The site on this cupin from Pseudomonadota posed a problem of shape and solvation. Its strands exposed aromatic and aliphatic side chains among polar and acidic ones, and a binder had to cover the nonpolar surface without leaving buried polar groups unpartnered. Nothing was measured: all structures and binding effects were computed.

Target sequence: MVGPSQFFTGDVRIDPVWPADSGISASGSFVTFEPGARSAWHTHPAGQQLVVTSGVGLTQQWGGLIQEVRPGDVVWCPPGIKHWHGAAPTTSMTHLAVTATAEGKNVHWLEKVTDEQYSGPRAK

Starting nanobody: QLQLVESGGGLVQAGGSMRLSCAASRNIDNVLMGWHRQAPGKQRELVAKIFFSLTIYADSVKGRFTISRDNTKNTVYLQMNSLKVEDTAVYYCAAQPVGARGPYWGQGTQVTVSS

Modelled complex:
């Protein structure tokens, strides 16, 4: 399915793999970002794990530097920490997202990441 | 096509241990691998998944089952400890390559836990 433009900038595809249910409280989806695409800022009440499968990704926690991530890297997004993730400017990125659910909720969407924020300083 | 062959099932006493193996016909480095099970009269349910270093377990098996893999052998394992009668099921290996519509399934291996 196409990532909603309300919560994503650029072209994003979401491919669900398994849902959360009473026996397993985390869902799994593959998410593909085309070059320059990214999520809005958001939090996960019970956290999220990302595993990059291809391409070059970018992620940033609020107040920190942008981190590059590559295939095989596992990114932990702690509960309640405002962050975003997406593809680098010139390369698509795909990751598996494993998103835990707390009391029926797994994400709180916030504002979009501006071009200035997206182009901000990166960690070395 | 990706083909999967499960082995290691059989009869075991409650409290015992058993290890299942799933040999894949091709490289599994970038493939979401998993185990599901189906007890008589029930729907197939997720048991565990593994992708790179990430592992996921159903609540009913946490602490008792361990999924692991050996990419050099294109093989995934399910170590089952402290087995209970309710673990009795046909266990299926599943493989989902990135971008595939759905998982490939093995034929399954029977695990029977006797009291």

Each chain was numbered sequentially, without an antibody scheme. Every change was made to the binder, starting from the baseline, the best design at that point.

## Trial 1

F52→Y/Q96→P altered a CDR2 ring lying against target V51 and G72 and a CDR3 glutamine grazing target V17. According to the prediction, the binder became worse at holding the target. No reliable pose emerged to distinguish the hydroxyl's effect from proline's backbone constraint.

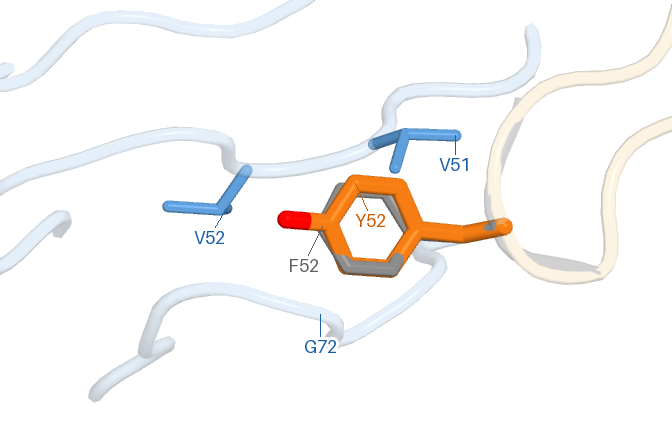
F52→Y near target V51, V52 and G72, with the old side chain gray, the new orange and target residues blue. These views use one predicted model apiece and draw its polar contacts as dashes; only those that persist from model to model count as bonds in the text.

## Trial 2

F52→L/V98→I replaced the same ring and enlarged a CDR3 valine touching target F30 and T53. This binder was a weaker predicted hit than the baseline. Its placement was uncertain, leaving the loss unexplained.

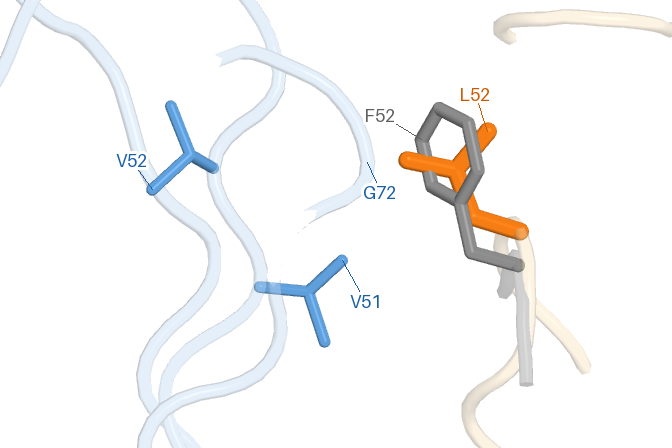
F52→L near target V51, V52 and G72.

## Trial 3

F51→L/F52→L made two neighbouring CDR2 residues aliphatic; the first had covered target F30, V51, T53 and L96. The model suggested higher affinity, and the pair entered the baseline. L51 kept those partners, L52 retained only target V51, and binder N30 gained a hydrogen bond to the target T53 backbone. Leucine may have fitted position 51 more easily, although that change was not isolated.

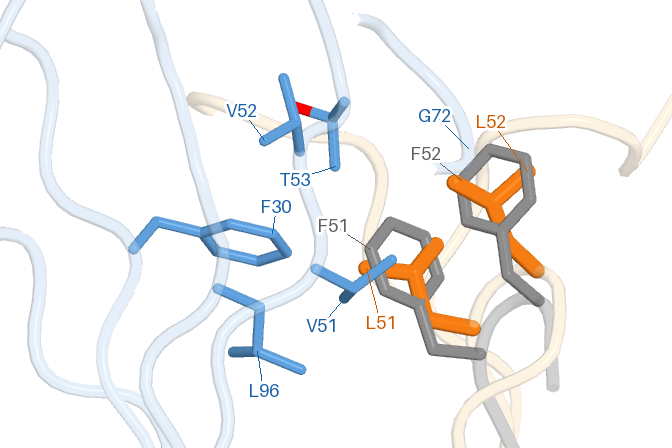
F51→L/F52→L near target F30, V51, T53, G72 and L96.

## Trial 4

L51→T placed a short polar residue where leucine met target F30, V51, T53 and L96. The binder was predicted to hold the target far less well. It had no dependable pose, but threonine probably offered too little nonpolar surface for this patch.

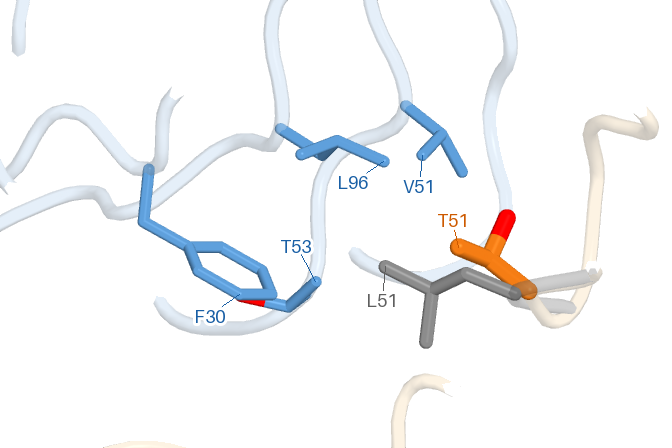
L51→T, overlaid on the earlier pose, near target F30, V51, T53 and L96.

## Trial 5

L52→Y/L54→V changed two CDR2 leucines touching target V51, the second also reaching target Q49 and V98. The result was a far weaker computed hit. Y52 added target T53 and G72, V54 exchanged target Q49 and V98 for V74, and binder N30 lost its hydrogen bond. Valine's shorter reach plausibly contributed.

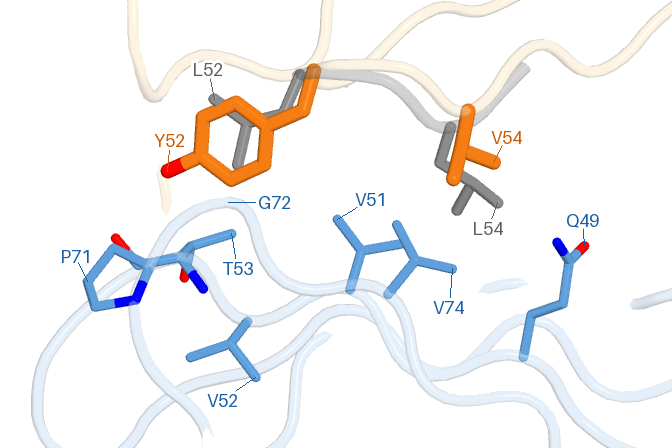
L52→Y/L54→V near target Q49, V51, T53, G72 and V74.

## Trial 6

L51→F/L52→R restored the ring facing target F30, V51, T53 and L96 and charged a position resting on target V51. Modelled affinity fell sharply, and the pose was unresolved. Since F51 had been accommodated originally, arginine beside a nonpolar surface was the likelier difficulty.

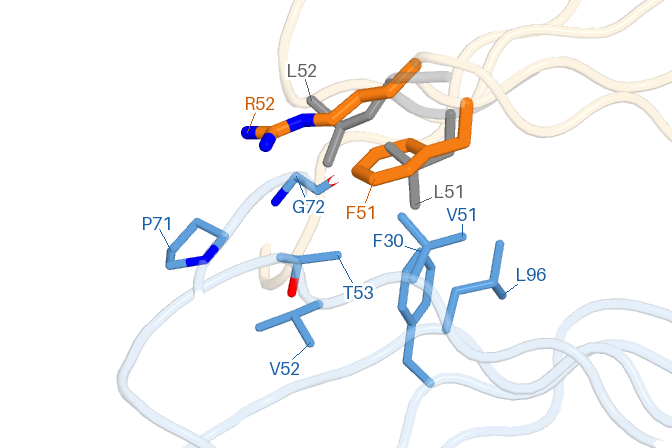
L51→F/L52→R near target F30, V51, T53, G72 and L96.

## Trial 7

K49→W replaced a CDR2 lysine lying against target W18. The prediction indicated a better hold, and the change was carried forward. W49 touched target V17 and W18, suggesting that an indole covered this nonpolar surface better than a charged chain. Binder Q96 settled against target V17, binder V98 shifted from target T53 to T94, and binder N30 lost its hydrogen bond.

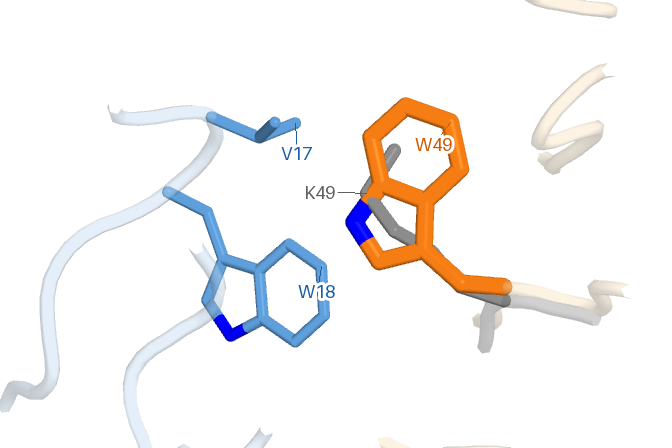
K49→W near target V17 and W18.

## Trial 8

L32→I/I56→F altered a CDR1 leucine on target V17 and F30 and a CDR2 isoleucine on target W18, I24 and V98. This was a much weaker predicted hit, with no trustworthy pose. Either the shifted branch or the larger ring could have disrupted packing.

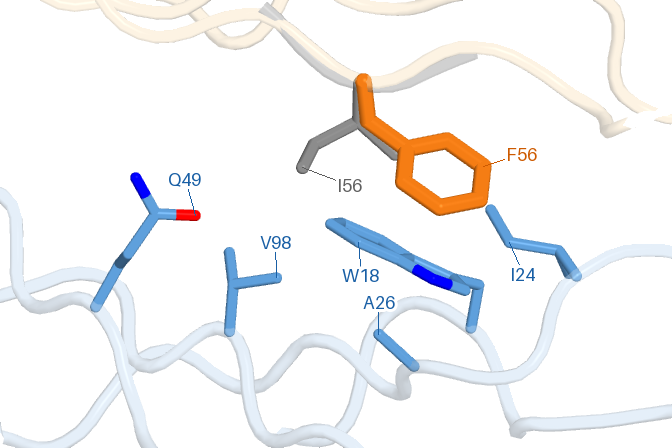
I56→F, overlaid on the earlier pose, near target W18, I24 and V98.

## Trial 9

L52→F/A58→R returned phenylalanine to the contact with target V51 and extended a CDR2 alanine that skimmed target G23. The model suggested increased affinity, and both changes joined the baseline. R58 formed a salt bridge with target D21 and leaned on G23, while F52 recovered target G72. Binder L54 regained target Q49, although binder L32 and L51 lost target V17 and F30, respectively. Charge pairing, broader packing or both could have helped.

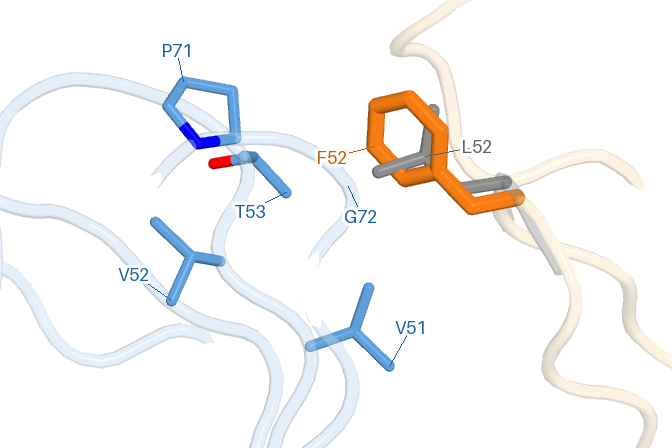
L52→F near target V51, T53 and G72.

## Trial 10

L32→F/G99→E enlarged the leucine on target F30 and replaced a CDR3 glycine brushing target D15. The predicted hold became far worse. No pose was secure, so crowding at position 32 and repulsion from target D15 remained conjectures.

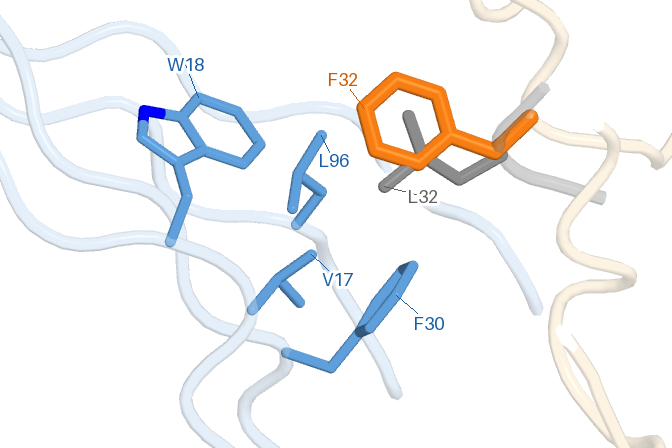
L32→F near target V17, W18, F30 and L96.

## Trial 11

V98→E/G99→Y replaced the valine on target F30 and T94 and the glycine near target D15. The computed hit was comparable to the baseline, which was retained. E98 kept valine's partners and hydrogen-bonded to target T53 and S54, while Y99 found no lasting contact. The cost of desolvating glutamate may have offset its new bonds.

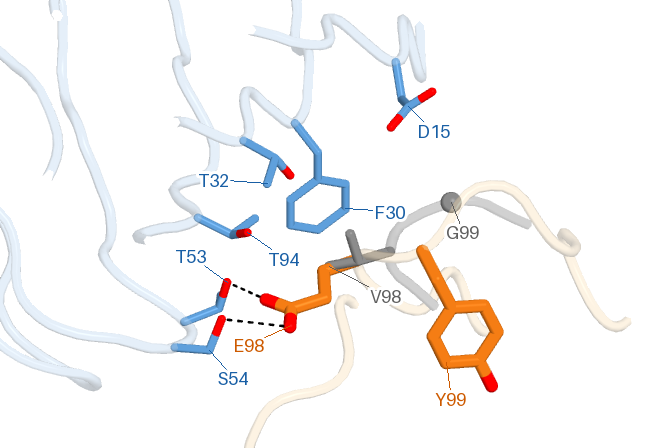
V98→E/G99→Y near target D15, F30, T53, S54 and T94.

## Trial 12

W49→F/Y57→N shrank the ring on target W18 and removed a CDR2 tyrosine grazing target I24. Modelled affinity was lower than before. F49 still met target W18, N57 had no stable partner, and binder L54 lost target Q49 as binder L32 gained target L96. Reduced aromatic coverage was a possible cause.

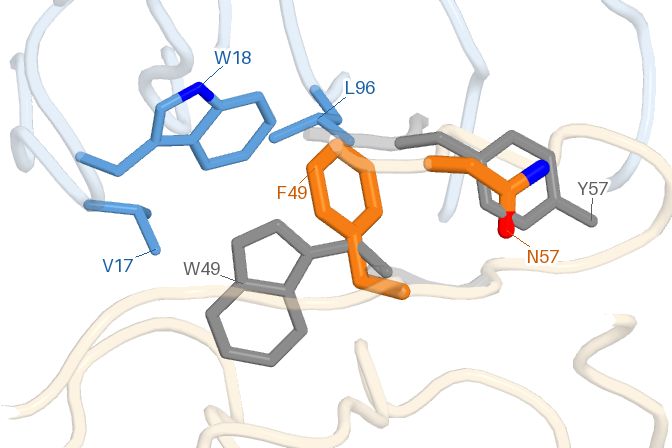
W49→F/Y57→N, with target V17, W18 and L96.

## Trial 13

L51→Y/Y57→I changed the leucine on target V51, T53 and L96 and the tyrosine near target I24. The binder was predicted to hold less well. Y51 reached target F30 and hydrogen-bonded to T53, binder N30 recovered its hydrogen bond, and I57 made no persistent contact. These added interactions did not explain the decline; losing Y57, as in the preceding trial, may have mattered.

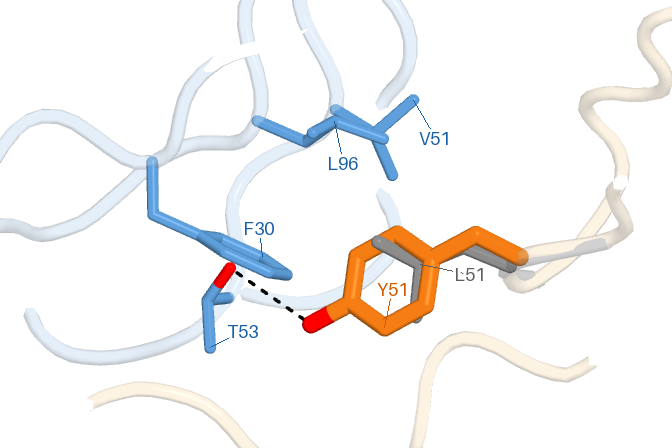
L51→Y near target F30, V51, T53 and L96.

## Trial 14

N30→Q/P97→H lengthened a CDR1 asparagine scarcely reaching target T53 and replaced a CDR3 proline without a regular partner. The predicted hit was similar, and the baseline stood. Q30 and H97 only brushed target T53 and F30, respectively, consistent with peripheral roles.

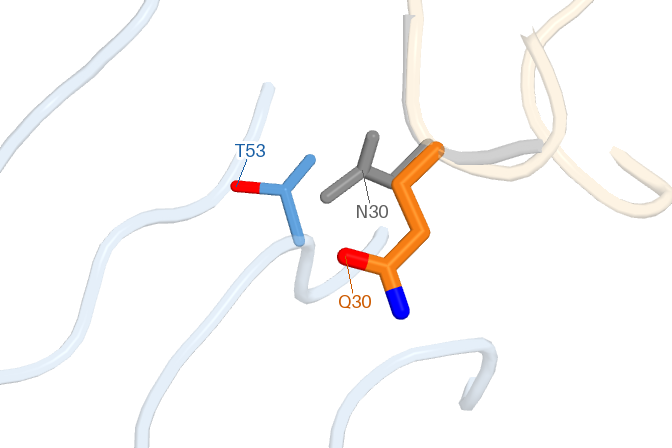
N30→Q near target T53.

## Trial 15

L54→I/V98→I altered the leucine on target Q49, V51 and V98 and the valine on target F30 and T94. The model suggested far lower affinity. I98 added target T53, whereas I54, like valine earlier, traded target Q49 and V98 for V74. Branching next to the backbone probably suited position 54 poorly, though I98 could have contributed.

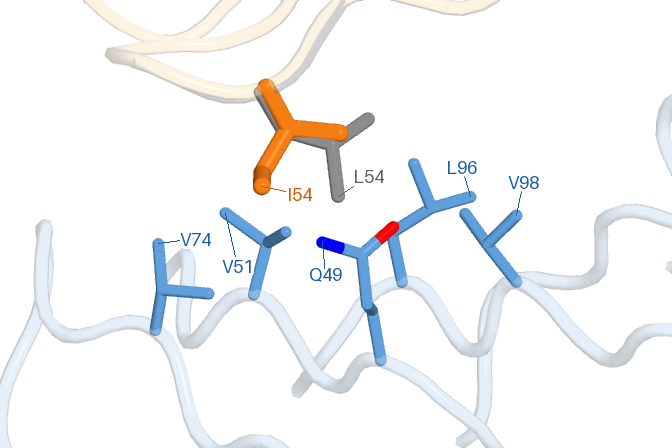
L54→I near target Q49, V51, V74 and V98.

## Trial 16

L54→S/Q96→I replaced that same leucine and the glutamine on target V17. The computed hold was much worse. I96 added target F30 while binder V98 lost it, and S54 merely grazed target Q49, V51 and V74. Lost nonpolar packing at position 54 likely outweighed contacts gained elsewhere.

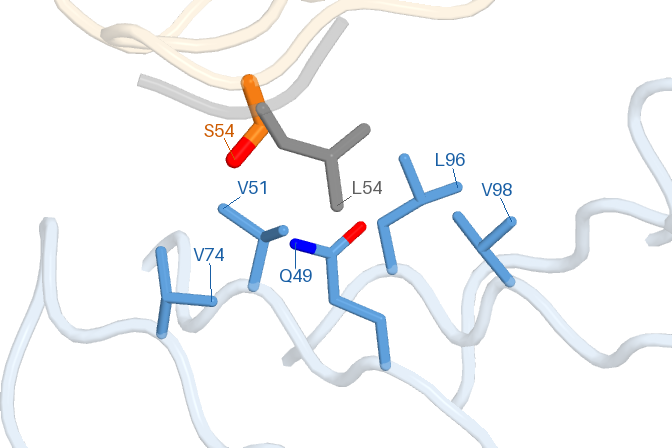
L54→S near target Q49, V51, V74 and V98.

## Trial 17

V98→M lengthened the binder residue on target F30 and T94. It gave a comparable predicted hit and was not adopted. M98 kept both partners and added target S54, suggesting room for a longer chain but little reward for it.

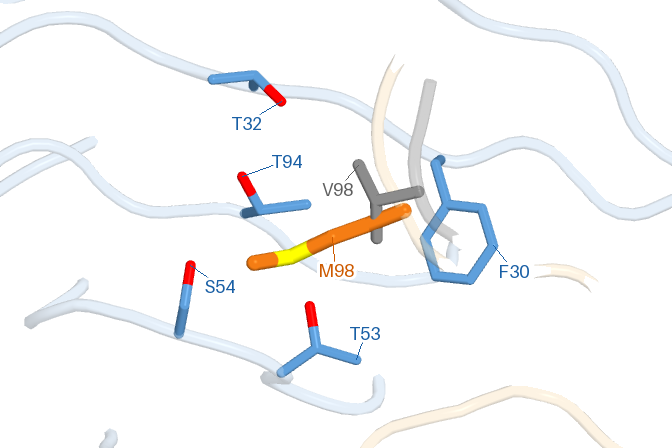
V98→M near target F30, S54 and T94.

## The resulting design

The best design came from trial 9. It carried K49→W/F51→L/A58→R, position 52 having reverted to phenylalanine, and was predicted to bind far better than the starting nanobody, with a confidently modelled interface.

Final sequence: QLQLVESGGGLVQAGGSMRLSCAASRNIDNVLMGWHRQAPGKQRELVAWILFSLTIYRDSVKGRFTISRDNTKNTVYLQMNSLKVEDTAVYYCAAQPVGARGPYWGQGTQVTVSS

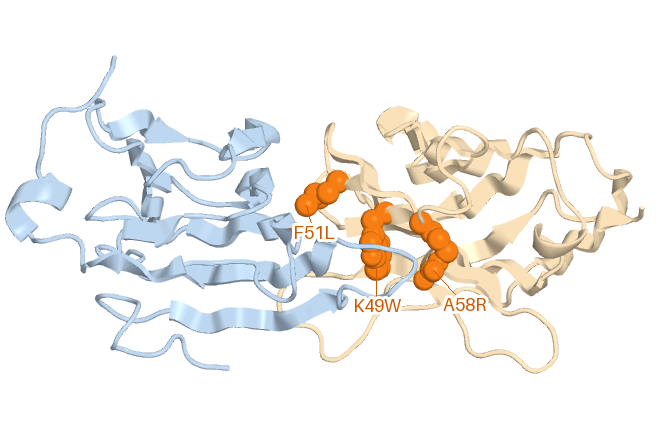
The final complex, with the target pale blue, the binder pale orange and side chains differing from the start as orange spheres.

The predictions favored a largely nonpolar CDR2 face: tryptophan at binder position 49 against target W18, leucine at 51 on target V51, T53 and L96, and leucine at 54 spanning target Q49, V51 and V98. Binder F52, I56 and L32 extended this packing. At the target's loop, binder R58 paired with target D21 and binder D59 made a backbone hydrogen bond to target G23. Of the retained changes, only W49 was tested alone.

The predictions disfavored threonine at binder position 51 and every variant with a small or β-branched residue at 54. Paired changes also counselled caution with tyrosine or arginine at 52, rings at 32 or 56, and removal of Y57. Binder position 98 tolerated longer, flexible chains without gain, suggesting that close nonpolar fit mattered more than additional contacts.